What are the two proteins in this story? The target is a 2'-5' RNA ligase family protein from Pseudomonadota, possibly a single domain of it: MSGQMSLDGFADAVPTDRLFFAVFPDTEASAAIAYPAEEVGRQHGLRGTPLRRDRPHITLHHLGDYAGLPAAVVEQAQRAATKMMAAPFEVRFDRVKSFGGHAQKKPCVLVGAAGDTPLQRLRRQLGECLIHAGLRQRVTRDFTAHVTLRYERVALPEQAVATIMWTVREFALVHSLLGQTRHERLRTRTLAD
The binder is a nanobody, a small single-domain antibody fragment, and it begins as: QVQLVESGGGLVQAGGSLRLSCAASGNILDLYSMGWYRQTPGSQRELVATIARATNRGAGNTNYVDSVKGRFTISGDNAKNTVYLQMSSLKPEDTAVYYCNLQEFFRDPPGVYEYWGQGTQVTVSS

Predicted starting complex, target first:
């Protein structure tokens, strides 16, 4: 069915609508993140101009790509967000590595310490709230907190970079449209101490 | 990495037509959009038209800014990774630098990467 010419007018459209929960660096941290992306490109002779992309972010949960957002999924995700209870916390990223796989473009990512961090706990709590809101099928167990910097043909060795830190004071449910540079934040939750 | 090369700009009288083309080279993922933005001096770049596609799906979704609907048509040639902007009924207000734009929707992990061309000047004289 997919890839066949318009068999009916509402099926198999391109899934241009992405729904996800994310944390965004503040302005200073966003600027600081650009440096390792360019430095890694320079060190390894990479030739592309990195995107001035969508704002750097940490995806907490990817809820799907859709041809138009399903209202029920958005409502369930918003309900999950309302049940979250967490105080602000600091995040810290100090290494760059590639995620593996068979892809022609391997993600080059900024990562931090492994283990049970406050960000890991926020993500885990949100997963539980998503399950209770009826979105169990969209929740994955594994989570490596990261900021994607660029995509490259070759895997890069893990290496240290200057530490990038900020305080997470909110998270958002985000709607991203392919072809447009703006993200719409459908809901933002401020963390309270 | 992806590179974009625009062509087809120039000087045209009001009411005339131009066709812009943008060829993408490099390794492009299976879900992407191509399109056109335009910019006049002192203004921010504005969306003109986009077409989104997947390599294993049929026709993509198009989107146009209101001011060009009915006058501009975006189309593509998947075999050449090329998009065209057919501009008709041109007005002096369409005078701008037109930039090709390509965005890739990455799915593992999810993300968006964006590429820009160098720009091509379109000048519509009254």
């Amino acid at each position: 069915m997919s890839g066949q010419m318009s068999l009916d007018g509402f099926a198999d459209a391109v899934p241009t609508d992405r729904l996800f929960f994310a944390v965004f660096p503040d302005t200073e941290a966003s600027a600081a993140i650009a440096y390792p992306a360019e430095e890694v490109g320079r060190q390894h002779g990479l030739r592309g101009t990195p995107l001035r992309r969508d704002r750097p972010h940490i995806t907490l949960h990817h809820l799907g790509d859709y041809a138009g957002l399903p209202a029920a999924v958005v409502e369930q995700a918003q309900r999950a967000a309302t049940k979250m209870m967490a105080a602000p916390f600091e995040v810290r990223f100090d290494r760059v590595k590639s995620f593996g796989g068979h892809a022609q473009k391997k993600p080059c990512v900024l990562v931090g310490a492994a283990g049970d961090t406050p960000l890991q706990r926020l993500r885990r709590q949100l997963g539980e709230c998503l399950i209770h809101a009826g979105l169990r099928q969209r929740v994955t167990r594994d989570f490596t907190a990261h900021v994607t910097l660029r995509y490259e043909r070759v895997a890069l060795p893990e290496q240290a970079v200057a530490t990038i830190m900020w305080t997470v004071r909110e998270f958002a449910l985000v709607h991203s449209l392919l072809g447009q540079t703006r993200h719409e934040r459908l809901r933002t939750r401020t963390l309270a101490d | 990495q992806v590179q974009l090369v625009e062509s087809g700009g120039g000087l045209v009288q009001a009411g005339g037509s131009l066709r812009l083309s943008c060829a993408a080279s490099g390794n492009i993922l299976d879900l992407y959009s191509m399109g056109w933005y335009r910019q006049t001096p002192g203004s921010q770049r504005e969306l003109v038209a986009t077409i989104a596609r997947a390599t294993n799906r049929g026709a993509g979704n198009t989107n146009y800014v209101d001011s060009v609907k009915g006058r501009f048509t975006i189309s593509g040639d998947n075999a050449k990774n090329t998009v065209y902007l057919q501009m008709s009924s041109l007005k002096p207000e369409d005078t701008a630098v037109y930039y090709c734009n390509l965005q890739e929707f990455f799915r593992d992990p999810p993300g968006v990467y964006e590429y820009w061309g160098q720009g091509t000047q379109v000048t519509v004289s009254s």

How should the residue numbers and the results be read? Residues are counted sequentially along each chain as shown, not by an antibody numbering scheme. Everything here about structure and binding, outcomes included, is calculated by computer rather than measured, so whether any of these designs really binds is unknown.

Where does the nanobody sit? The target's family is known for two histidine-any-threonine motifs, here H57 to T59 and H146 to T148, and the modelled site lies close to them. It has several distinct parts. Target P15 and L178 offer a greasy surface. Target R18, R52, R55 and K105 bring positive charge. Target Y151 presents an aromatic ring, and the loop around target G179 exposes backbone that can hydrogen-bond.

How does the starting nanobody use that surface? Mostly through its first and third binding loops, CDR1 and CDR3. In CDR1, binder L31 rests on target P15 and L178, while S33 hydrogen-bonds to the backbone of target G179. In CDR3, binder Q103 also bonds to the backbone of G179, E104 forms a salt bridge with target K105, and F105 lies against target T16, R18 and L178. Farther along CDR3, F106, P109, P110 and Y113 spread over the area around target R18, H62, P107 and Y151. Each step below makes one or two replacements in the working design, which changes only when predicted binding improves.

What happens with N27→I/F106→R, one replacement in CDR1 and one in CDR3? Predicted binding is far weaker, and the working design stays as it is. Binder N27 lies against target Q104, and its backbone hydrogen-bonds to target K105. Binder F106 covers target K105 and Y151, with a backbone hydrogen bond to target R18. The model settles on no reliable placement for the pair, so there are no new contacts to read. One plausible factor is that arginine brings positive charge close to K105 and R18, which are positive too, but the step cannot separate the two replacements.

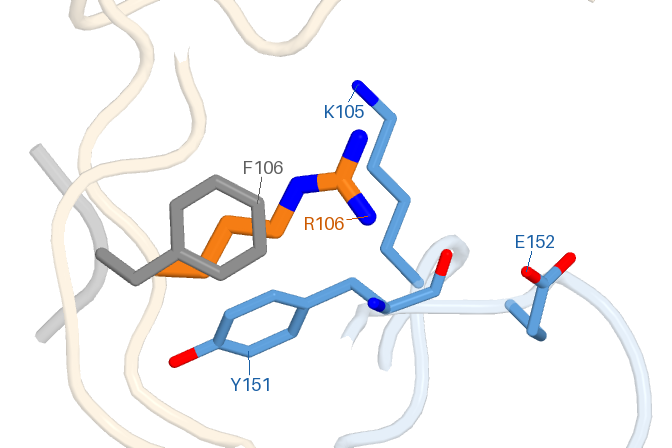
F106→R, with the old side chain in gray, the new one in orange and target residues K105, Y151 and E152 in blue, laid onto the earlier design's pose. Only one of the repeated predictions is pictured each time, with dashes for its possible hydrogen bonds; the discussion ignores those that don't recur across predictions.

And V112→H, near the end of CDR3? Predicted binding is far weaker here as well, so V112 remains. This valine makes only slight contact with target L51, R53, D54 and S176. With histidine the predicted placement is no longer dependable, and contacts this faint do not explain so large a drop.

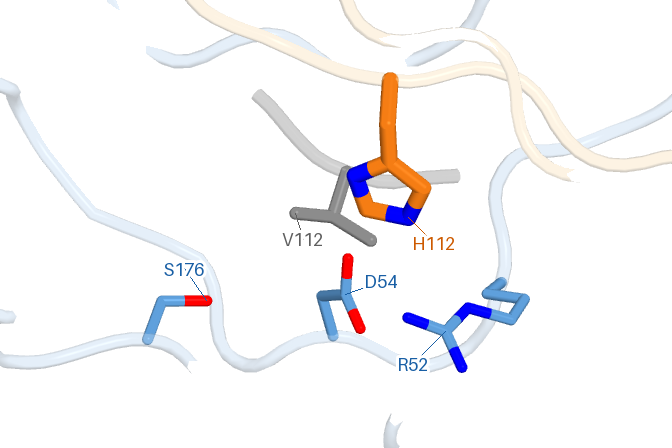
V112→H, shown with target residues R52, D54 and S176.

What does Y32→E do in CDR1? It leaves predicted binding far weaker, and the working design keeps its tyrosine. Binder Y32 only grazes target L178. No trustworthy pose emerges with glutamate, perhaps because a charged side chain is poorly matched to a greasy leucine.

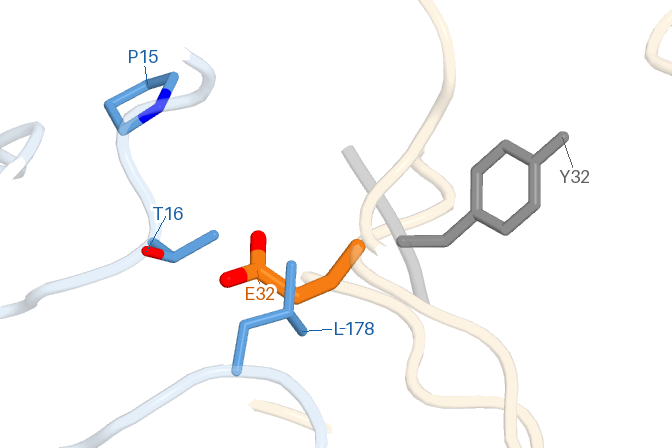
Y32→E, laid onto the earlier design's pose, with target residues P15, T16 and L178.

Does the same position respond differently to Y32→I? Predicted binding is essentially unchanged, and with no gain the replacement is not carried forward. Isoleucine grazes target L178 much as tyrosine does, while binder Y113 loses its contact with target R150. The likely reading is that an uncharged, greasy side chain is tolerated beside L178, and that the tyrosine ring is not essential there.

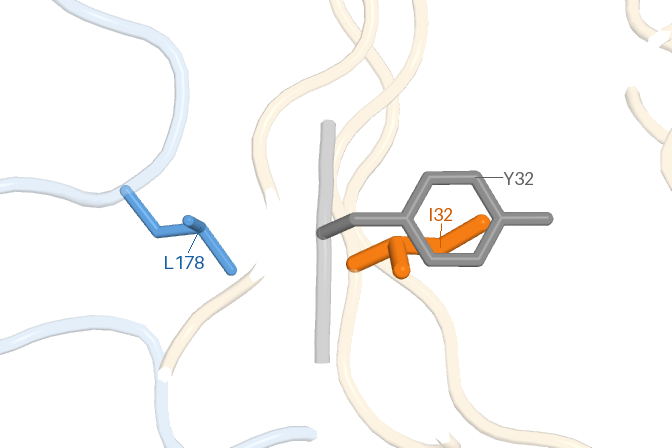
Y32→I, shown with target residue L178.

What if the CDR3 proline is exchanged, P109→W? Predicted binding is weaker, and P109 stays. The proline nestles against target F99, P107 and H146, and its backbone hydrogen-bonds to target Y151. The tryptophan version has no pose firm enough to interpret. Its much greater bulk may be hard to fit where a compact proline sits.

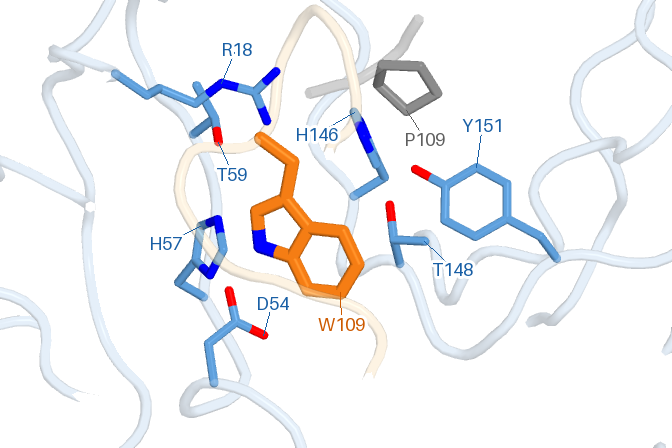
P109→W, laid onto the earlier design's pose, with target residues R18, D54, H57, T59, H146, T148 and Y151.

How does V112→E fare, at the position where histidine was tried? Predicted binding is stronger, and the working design now carries E112. The valine's slight contacts give way to a salt bridge with target R55 and hydrogen bonds to target S176 and H183, while the residue's backbone bonds to target Y151. Neighbors adjust too: binder Y113 gains contact with target T49, whereas P109 loses its contact with H146 and its backbone bond to Y151, and P110 lets go of R18. The simplest inference is that a negative side chain suits the positive charge of R55.

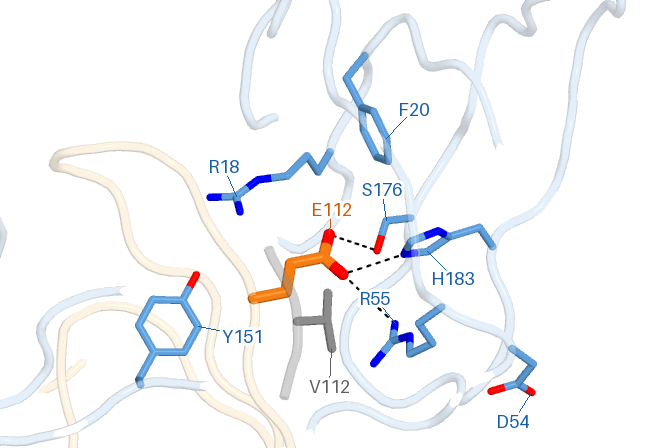
V112→E, shown with target residues R18, F20, D54, R55, Y151, S176 and H183.

What follows from E104→V/Y115→D, two replacements within CDR3? Predicted binding is far weaker, and neither is kept. Binder E104 holds a salt bridge with target K105, and Y115 touches the same lysine lightly. The model gives no dependable pose for the pair. Valine has no charge with which to replace the salt bridge, which may contribute, but the share belonging to Y115→D remains unknown.

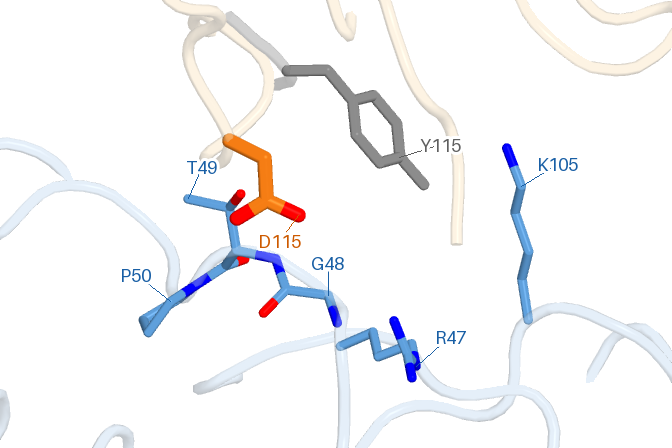
Y115→D, laid onto the earlier design's pose, with target residues R47, G48, T49, P50 and K105.

What about I28→Y/Q103→W, again spanning CDR1 and CDR3? The result is far weaker predicted binding, and the working design is unaltered. Binder I28 barely meets target K105. Binder Q103 does more, lying against target G179 and hydrogen-bonding to the backbone of G179 and Q180. With both replaced, the interface cannot be placed with confidence. Tryptophan's size may be awkward in glutamine's place, though the step does not show which replacement matters more.

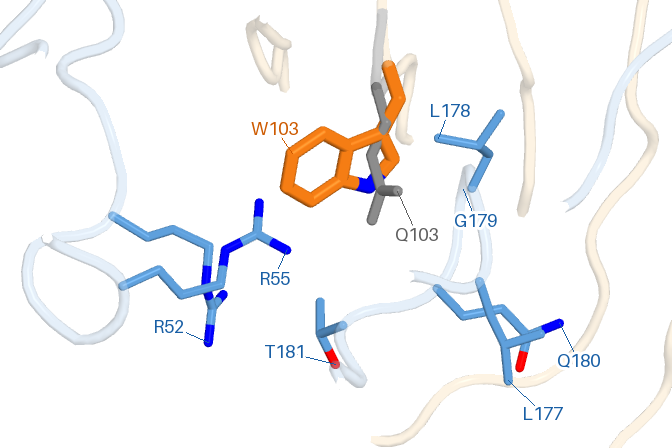
Q103→W, shown with target residues L177, L178, G179, Q180 and T181, along with R52 and R55.

Is L31→M, a swap of one greasy side chain for another, any different? Predicted binding is probably weaker, a less certain verdict than most, and L31 stays. In the working design the leucine rests on target P15. Methionine keeps that contact and adds one with target D65, so the contacts do not account for the result.

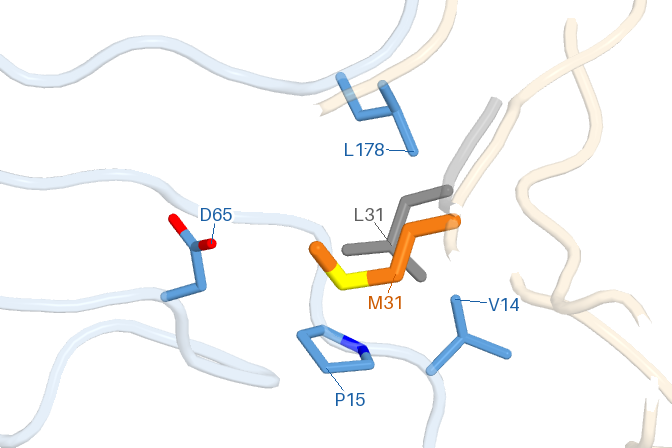
L31→M, shown with target residues V14, P15, D65 and L178.

What does P110→D change in CDR3? Predicted binding is weaker, and the proline is retained. Binder P110 sits against target H62. Aspartate instead contacts and hydrogen-bonds to target T148, but the whole pose shifts. New contacts appear, including binder R57 with target D12, yet Y37 and Q103 both lose their hydrogen bonds to the backbone of G179, and S33 leaves L178. The new bond probably does not make up for those losses.

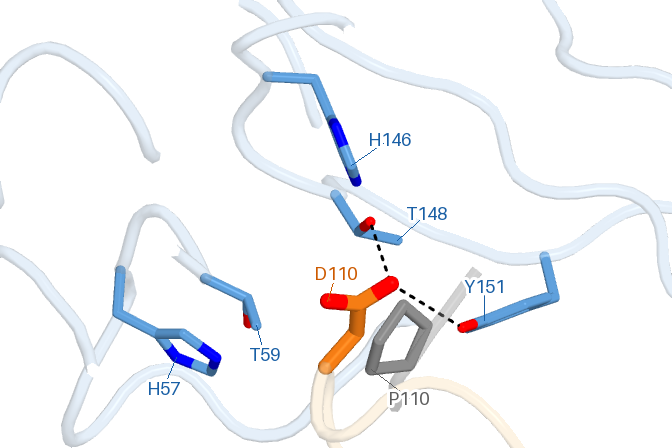
P110→D, with the old binder laid onto the new pose and target residues H57, T59, H146, T148 and Y151.

And F105→V, where a large aromatic ring becomes a small side chain? Predicted binding is weaker, so F105 stays. The phenylalanine covers target T16, R18, S176 and L178. Valine only brushes R18 and L178. Its smaller size likely leaves part of this surface uncovered.

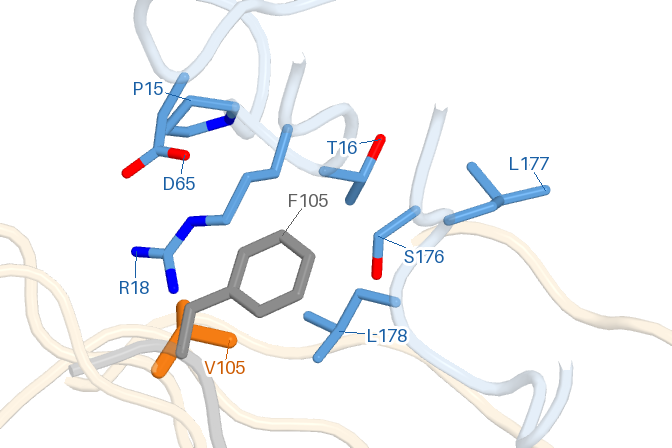
F105→V, shown with target residues P15, T16, R18, D65, S176, L177 and L178.

How does Q103→T compare with the glutamine it replaces? Predicted binding is weaker, and Q103 is kept. The glutamine's hydrogen bonds to the backbone of target G179 and Q180 disappear, and threonine rests on target L178 instead. Elsewhere, binder E112 loses its bond to target H183 and F105 its contact with S176, while A54 gains contact with V14. Threonine is shorter, which may be why it does not reproduce the glutamine's bonds.

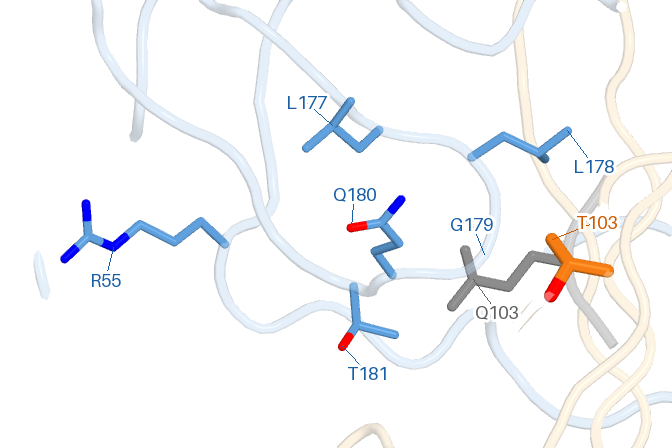
Q103→T, shown with target residues R55, L177, L178, G179, Q180 and T181.

What does Y113→E do, one position along from E112? Predicted binding is stronger, and the working design takes on E113. The tyrosine lies against target T49, L51 and Y151 and hydrogen-bonds to the backbone of T49. Glutamate gives up T49 and L51, keeps its contact with Y151 and forms a salt bridge with target K105. Opposite charges meeting at K105 plausibly outweigh the lost contact area.

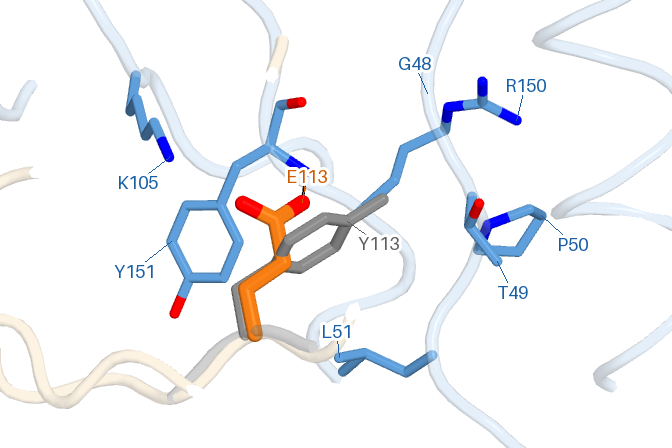
Y113→E, shown with target residues G48, T49, P50, L51, K105, R150 and Y151.

What comes of N27→Y/E114→I, one replacement in CDR1 and one in CDR3? Predicted binding is stronger, and both enter the working design. Tyrosine at 27 keeps the contact with target Q104 and the backbone bond to K105, and it adds contact and a hydrogen bond with target H102. At 114, glutamate's salt bridge with target R52 is exchanged for isoleucine's contact with target R55 and T181. Binder E113 also loses its salt bridge with K105, so the gain comes despite two lost charge pairs. The larger, aromatic tyrosine may help by reaching H102, but the replacements were made together and the credit cannot be divided.

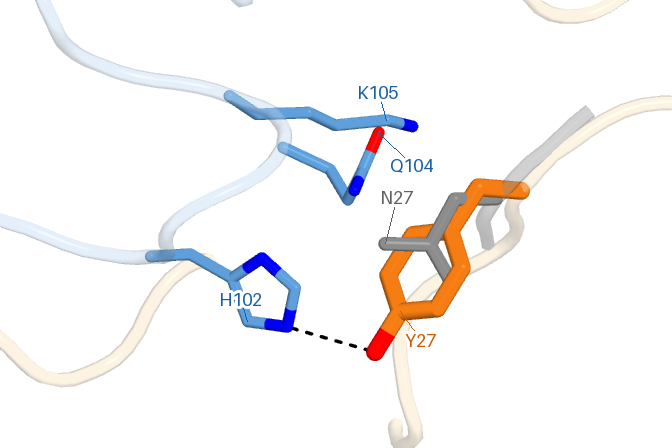
N27→Y, shown with target residues H102, Q104 and K105.

And A52→L, in CDR2? Predicted binding is weaker, and A52 stays. The alanine just grazes target V14, T16 and L178, whereas leucine presses on all three. The pose shifts, however. Binder L31 and S33 lose contact with L178, and S33 loses its bond to the backbone of G179, while T50 gains one there and N63 bonds to Q180. The extra bulk may push CDR1 away from a surface it already uses well.

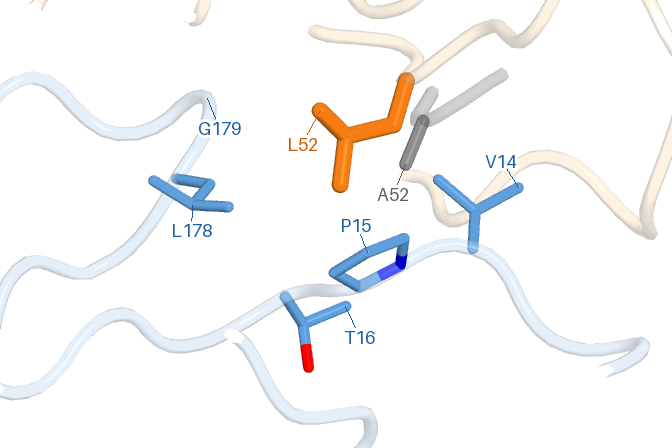
A52→L, shown with target residues V14, P15, T16, L178 and G179.

Which design ranks best overall? It is the one carrying N27→Y, V112→E, Y113→E and E114→I, with predicted binding far stronger than at the start: QVQLVESGGGLVQAGGSLRLSCAASGYILDLYSMGWYRQTPGSQRELVATIARATNRGAGNTNYVDSVKGRFTISGDNAKNTVYLQMSSLKPEDTAVYYCNLQEFFRDPPGEEIYWGQGTQVTVSS

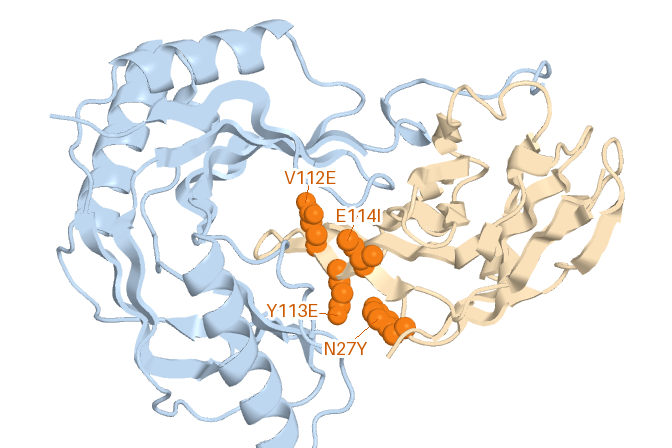
The whole final complex, with the target in pale blue, the binder in pale orange and the side chains that differ from the start as orange spheres.

What, then, does this target want from a binder? The predictions favor a greasy core, with binder F105 covering target T16, R18, S176 and L178, and L31 resting on P15 and L178. Position 105 needs a large side chain, since valine does worse; at 31, leucine has only a probable edge over methionine. Position 32 accepts tyrosine or isoleucine but not glutamate.

Where does polarity help? At 103, glutamine is favored for its hydrogen bonds to the backbone around G179, and threonine is a poorer substitute. At 112, glutamate suits target R55, S176 and H183, while valine and histidine do less well. Glutamate also beats tyrosine at 113, although its salt bridge with K105 is absent from the final model. E104 keeps its own salt bridge with K105 and is best left alone, a cautious lesson because its replacement was tested only alongside another.

What should be avoided? The predictions speak against tryptophan at 109, aspartate at 110 and added bulk at 52, where small alanine leaves room for CDR1. Positive charge at 106, near K105 and R18, looks risky but was never tested alone. Tyrosine at 27 and isoleucine at 114 are favored as a pair, and what each contributes remains open.